The target is the antitoxin component of a Bacillota toxin-antitoxin system: MSFPNRDAQILAHILEYCNRVEKTLSRFGRNFDIFLEDQDYMDSVSMNLLQIGELAGKFSDAYVQETKPQMDWRAIKNMRNMFAHDYGSMDKDRIWQTATEDIPALKAYCERALTEDF

The starting binder is a nanobody: QVQLVESGGGLVQAGGSLRLSCAASGFDIGPYRMGWYRQAPGKEREFVAAITGSGGSTYYADSVKGRFTISRDNAKNTVYLQMNSLKPEDTAVYYCAVRIPFSGDPVEGYGYWGQGTQVTVSS

The site combines a target loop, P69 to D72, with helices bearing hydrophobic I76, M79 and L106 and acidic E101 and D102. From the binder's CDR3, F102 nestles among those hydrophobic residues while I100 and P101 lie against the loop. Binder P31 and Y32 in CDR1 cover target A105, and binder T52 in CDR2 meets target E101.

All structures and binding outcomes here come from computation, not measurement. Mutations are always in the binder, and numbering runs sequentially along each chain rather than by an antibody scheme. Each step is compared with the baseline, the best design so far.

## Step 1: positions 99 and 111

R99→N with G111→Y is strongly disfavored by the calculation. Binder R99 forms a salt bridge with target D102, despite sitting near target R94, and binder G111 grazes target P69. The variant cannot be placed reliably, so the lost charge and the added bulk both remain suspects.

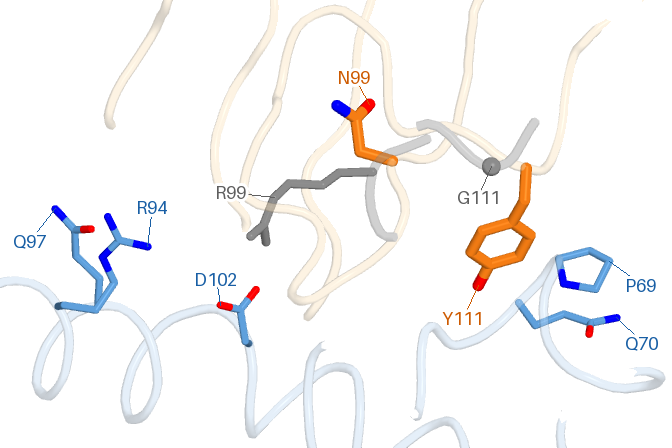
R99→N and G111→Y near target P69, R94 and D102, with old side chains gray, new ones orange and target residues blue. Here and below, any dashes link polar atoms that lie close in one sampled model; a bond that most other predictions lack is treated as absent in the text.

## Step 2: positions 52 and 59

T52→S and Y59→F leave predicted binding about the same. Serine touches target E101 more lightly than threonine, and neither ring at binder position 59 makes a lasting contact. These conservative CDR2 changes seem tolerated but are not kept.

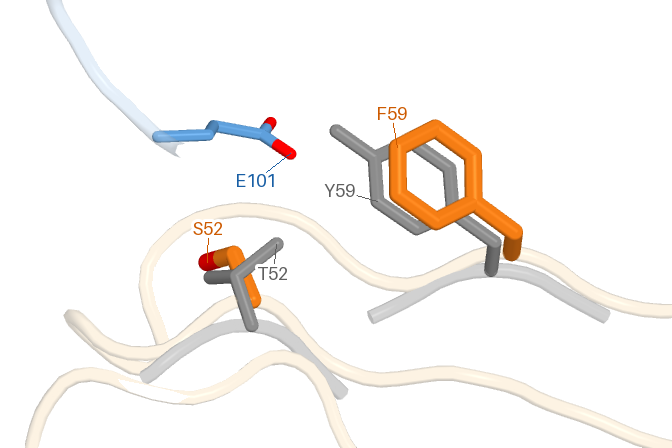
T52→S and Y59→F with target E101.

## Step 3: positions 52 and 112

T52→D plus Y112→F gives a much poorer predicted binder, with no dependable pose. Aspartate would put negative charge beside target E101, making repulsion plausible. However, binder Y112, which rests on target P69 and Q70, loses its hydroxyl at the same time.

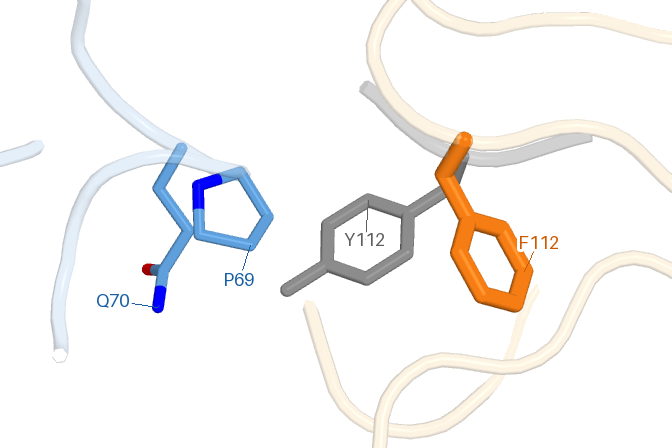
Y112→F overlaid on the baseline pose, with target P69 and Q70.

## Step 4: positions 53 and 111

G53→S and G111→M are predicted to improve binding, and both enter the baseline. Where glycine had no stable contact, binder S53 hydrogen-bonds to target E101, as does neighboring binder S54. Methionine replaces a glancing touch on target P69 with packing on target Q70, which binder Y112 relinquishes. Either mutation could supply the gain.

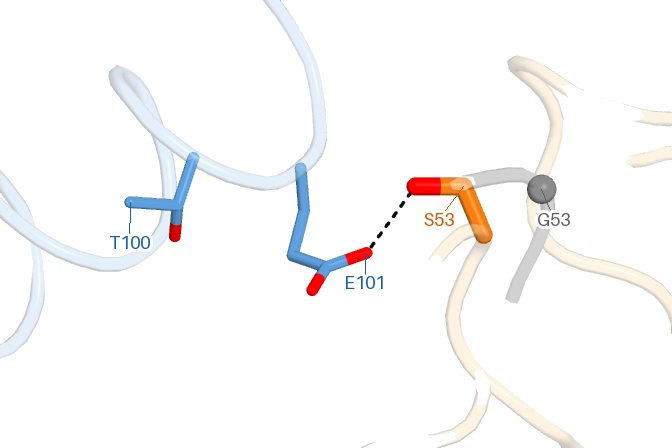
G53→S with target T100 and E101.

## Step 5: positions 59 and 102

With Y59→W and F102→N, the nanobody is far less likely to bind, by the model. Binder Y59 only skims target Q97, whereas binder F102 packs against target M71, I76, M79, T98, D102 and L106. No reliable pose emerges. Exchanging that hydrophobic ring for a small amide is the likelier cause.

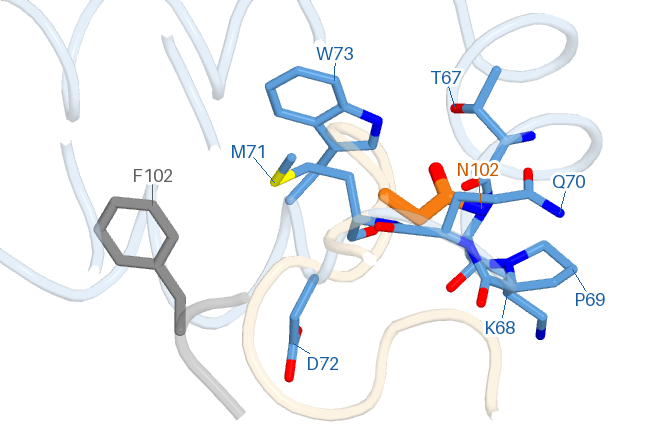
F102→N overlaid on the baseline pose, with target T67 through W73.

## Step 6: positions 52, 54 and 103

The calculation heavily disfavors T52→R, S54→R and S103→H together. Binder T52 and S54 engage target E101, and binder S103 brushes target D72. Arginine might seem a natural partner for glutamate, yet the variant finds no convincing placement, perhaps because the larger side chains lack room.

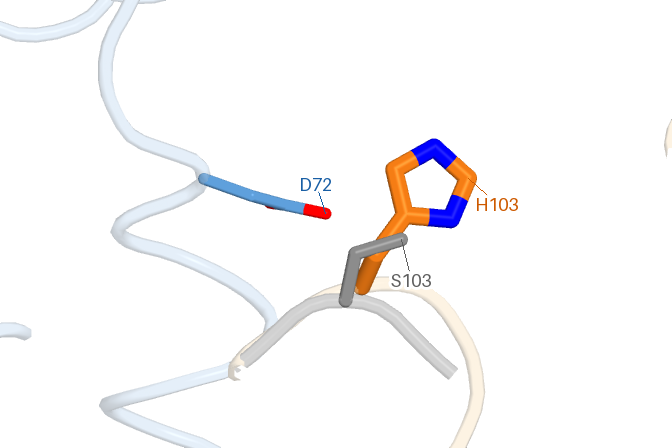
S103→H with target D72.

## Step 7: positions 54 and 112

S54→T with Y112→S is predicted to impair binding severely. Binder position 54 trades its hydrogen bond to target E101 for a faint touch on target R30, while binder position 112 loses its light contact with target Q70. Binder I100 also stops packing on target P69 and D72, suggesting that the disturbance spreads.

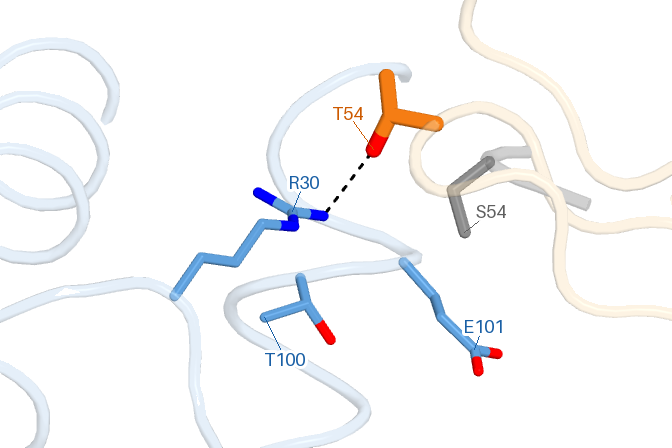
S54→T with target R30, T100 and E101.

## Step 8: positions 29, 52 and 105

I29→L, T52→A and D105→E make a better predicted binder and are carried forward. Alanine packs on target E101 as threonine did; the other two positions have no steady contact before or after. Binder Y59 takes over hydrogen bonding to target E101 from binder S53, and binder P31 exchanges packing on target A105 for a backbone-to-backbone hydrogen bond. The benefit may therefore be indirect.

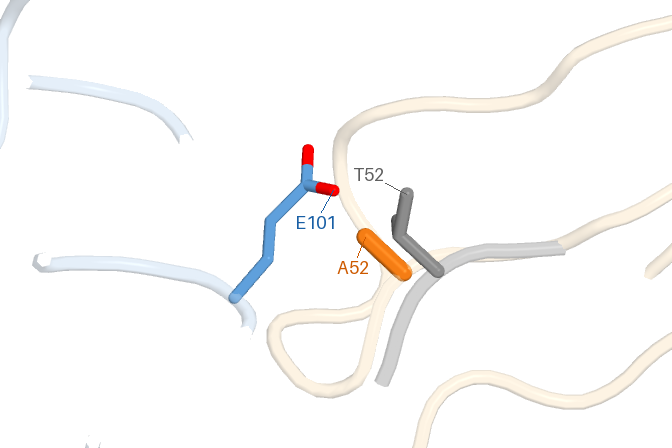
T52→A with target E101.

## Step 9: positions 104 and 106

G104→A and P106→T are favored by the calculation and join the baseline. Neither position holds a target contact, old or new. Elsewhere, binder S103 gains a hydrogen bond to target D72, while binder R99 loses its salt bridge to target D102 and binder F102 its packing on target M71. Glycine and proline strongly influence backbone shape, so CDR3 may settle differently; the contacts alone do not explain the gain.

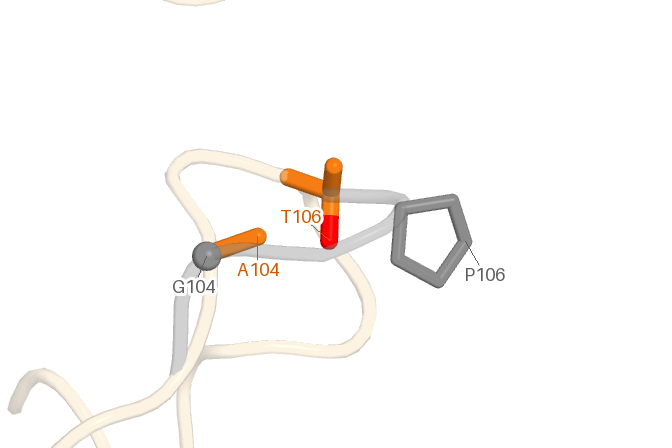
G104→A and P106→T, with no target residue close enough to draw.

## Step 10: positions 100, 101 and 103

I100→R, P101→K and S103→A sharply impair predicted binding. Packing against target M71 and D72 and the hydrogen bond to the latter give way to glancing contacts. The pose shifts, and binder P31 loses its hold on the target helix. New contacts from binder S53 and F102 evidently do not compensate.

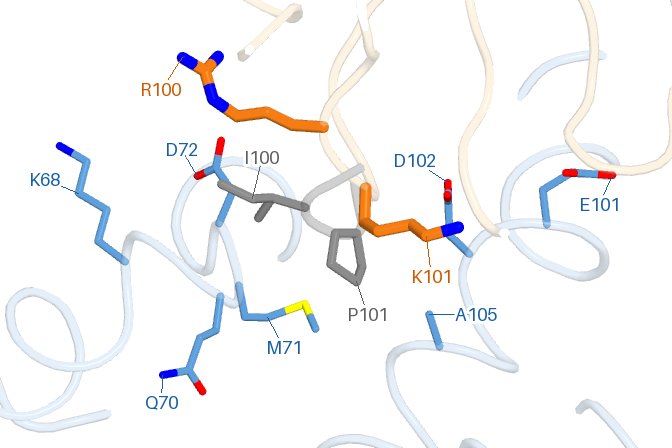
I100→R and P101→K with target M71, D72, E101, D102 and A105.

## Step 11: positions 32, 100 and 102

A far poorer predicted binder results from Y32→T, I100→E and F102→I. The mutations remove rings that rest on target A105 and the hydrophobic patch, and introduce an acid near target D72. Isoleucine, though hydrophobic, may not fill phenylalanine's space, but the pose is uncertain and the causes are entangled.

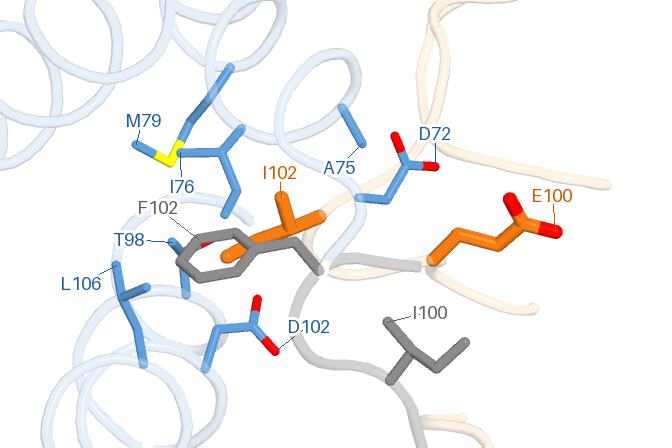
F102→I and I100→E with target D72, I76, M79 and L106.

## Step 12: positions 59 and 103

Y59→L with S103→E is less likely to bind, by the model. Leucine cannot keep tyrosine's hydrogen bond to target E101. Glutamate packs on target D72 but replaces serine's hydrogen bond with a probably repulsive pairing of acids. Binder I100 also loses its packing there, although binder R33 gains a salt bridge to target D102.

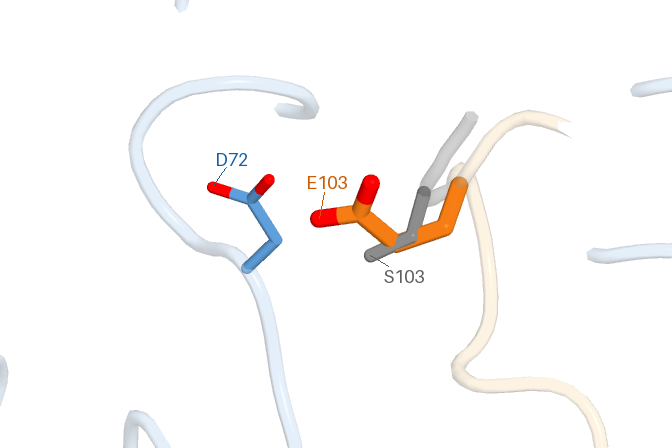
S103→E with target D72.

## Step 13: positions 31 and 101

P31→F and P101→E are strongly disfavored by the calculation. In the baseline, these prolines fit around target A105, the first also meeting target P104 and A108 and the second target M71. A bulky ring or a charge may suit this nonpolar surface badly, though there is no trustworthy pose to check.

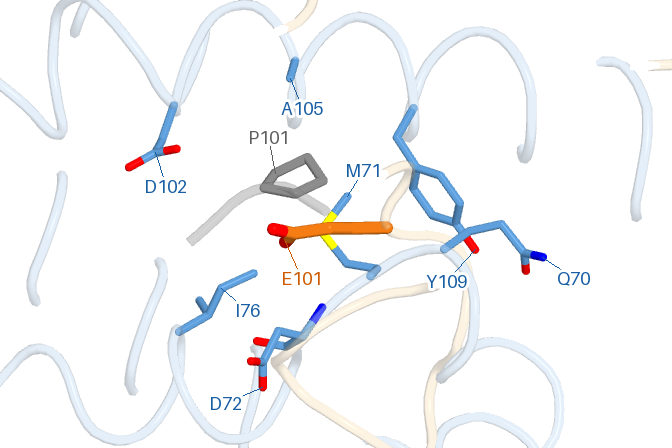
P101→E overlaid on the baseline pose, with target M71, D102 and A105.

## Step 14: positions 30 and 111

Predicted binding falls steeply with G30→S and M111→V. Binder position 30 has no steady contact either way. Valine merely grazes target P69 where methionine packed on target Q70, and binder I100 stops packing on target D72. Methionine's reach may matter, as may glycine's backbone freedom.

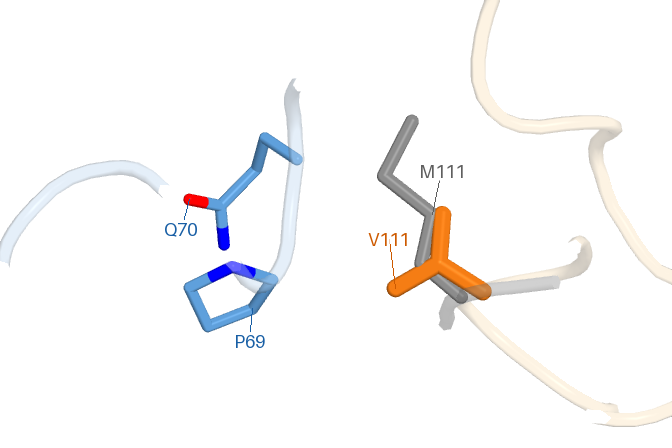
M111→V with target P69 and Q70.

## Step 15: positions 31 and 33

P31→V plus R33→P yields a much poorer predicted binder. Valine packs on target P104 and A105 but lacks the backbone hydrogen bond and the contact with target A108. Proline at binder position 33 gives up arginine's salt bridge to target E101. Both losses could loosen CDR1's hold.

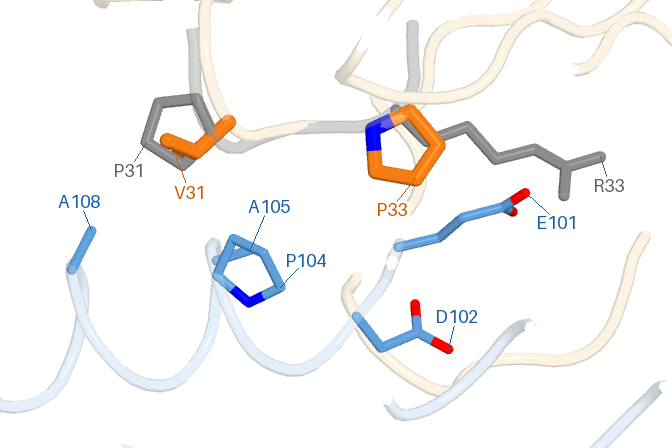
P31→V and R33→P with target E101, P104, A105 and A108.

## Step 16: positions 32, 57 and 102

The model rates Y32→W, S57→G and F102→K together as far less likely to bind, offering no secure pose. Binder Y32 rests on target A105, while binder S57 hardly reaches target E101. Burying lysine's charge in phenylalanine's hydrophobic seat is probably costly, though this step does not isolate it.

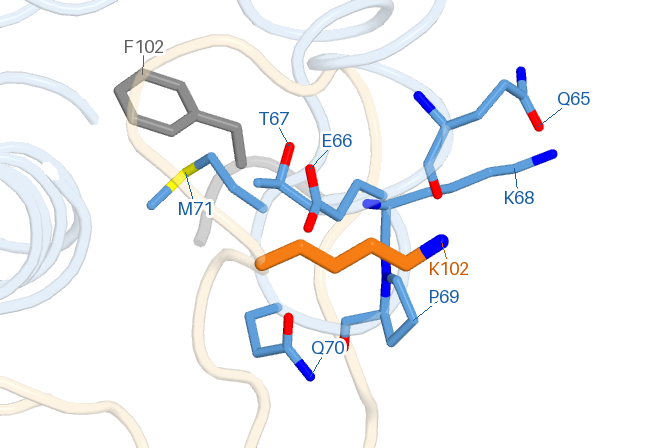
F102→K overlaid on the baseline pose, with target Q65 through M71.

## Step 17: positions 100 and 102

I100→D with F102→N is predicted to impair binding greatly, and the variant's placement is unresolved. Polar groups replace the isoleucine lying on target M71 and D72 and the ring lying on target I76, M79 and L106. Lost hydrophobic packing and repulsion from target D72 are both plausible.

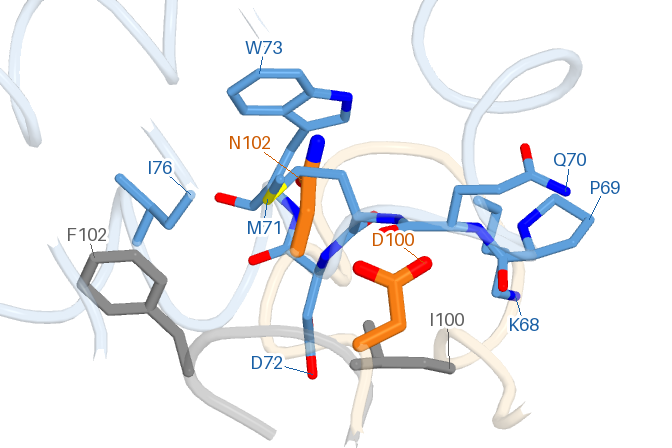
F102→N and I100→D overlaid on the baseline pose, with target M71, D72 and I76.

## The resulting design

The best design is the baseline from step 9, a far better predicted binder than the start. It carries I29→L, T52→A, G53→S, G104→A, D105→E, P106→T and G111→M.

Its sequence is: QVQLVESGGGLVQAGGSLRLSCAASGFDLGPYRMGWYRQAPGKEREFVAAIASSGGSTYYADSVKGRFTISRDNAKNTVYLQMNSLKPEDTAVYYCAVRIPFSAETVEGYMYWGQGTQVTVSS

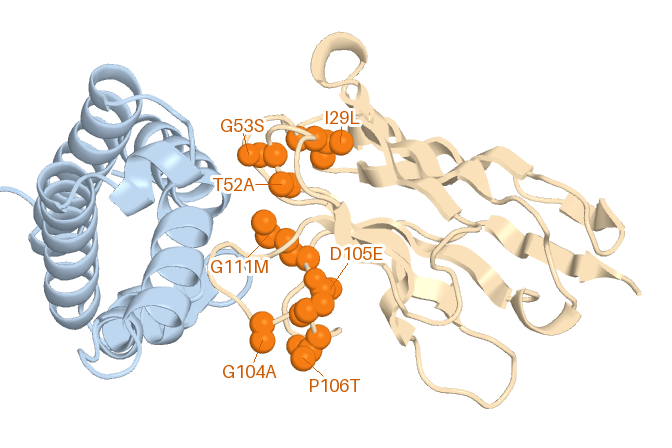
The final complex, with the target pale blue, the binder pale orange and side chains that differ from the start as orange spheres.

The predictions favor a hydrophobic center in CDR3: aromatic F102 against target I76, M79 and L106, with binder I100 and P101 against target M71. Around it, they favor binder P31 and Y32 on the helix at target A105, a small hydrogen-bonding serine at binder position 103 for target D72, and a long, flexible methionine at binder position 111 for target Q70. Target E101 is best met by the binder's positive R33, the hydroxyl of its Y59 and a small, uncharged residue at its position 52.

Because every step combines mutations, these preferences are inferences. The predictions argue against charged or polar replacements at binder positions 100 to 102, acids facing target D72 or E101, and bulky arginines at binder positions 52 and 54. They favor keeping the hydrophobic center intact while making modest changes in the surrounding loops.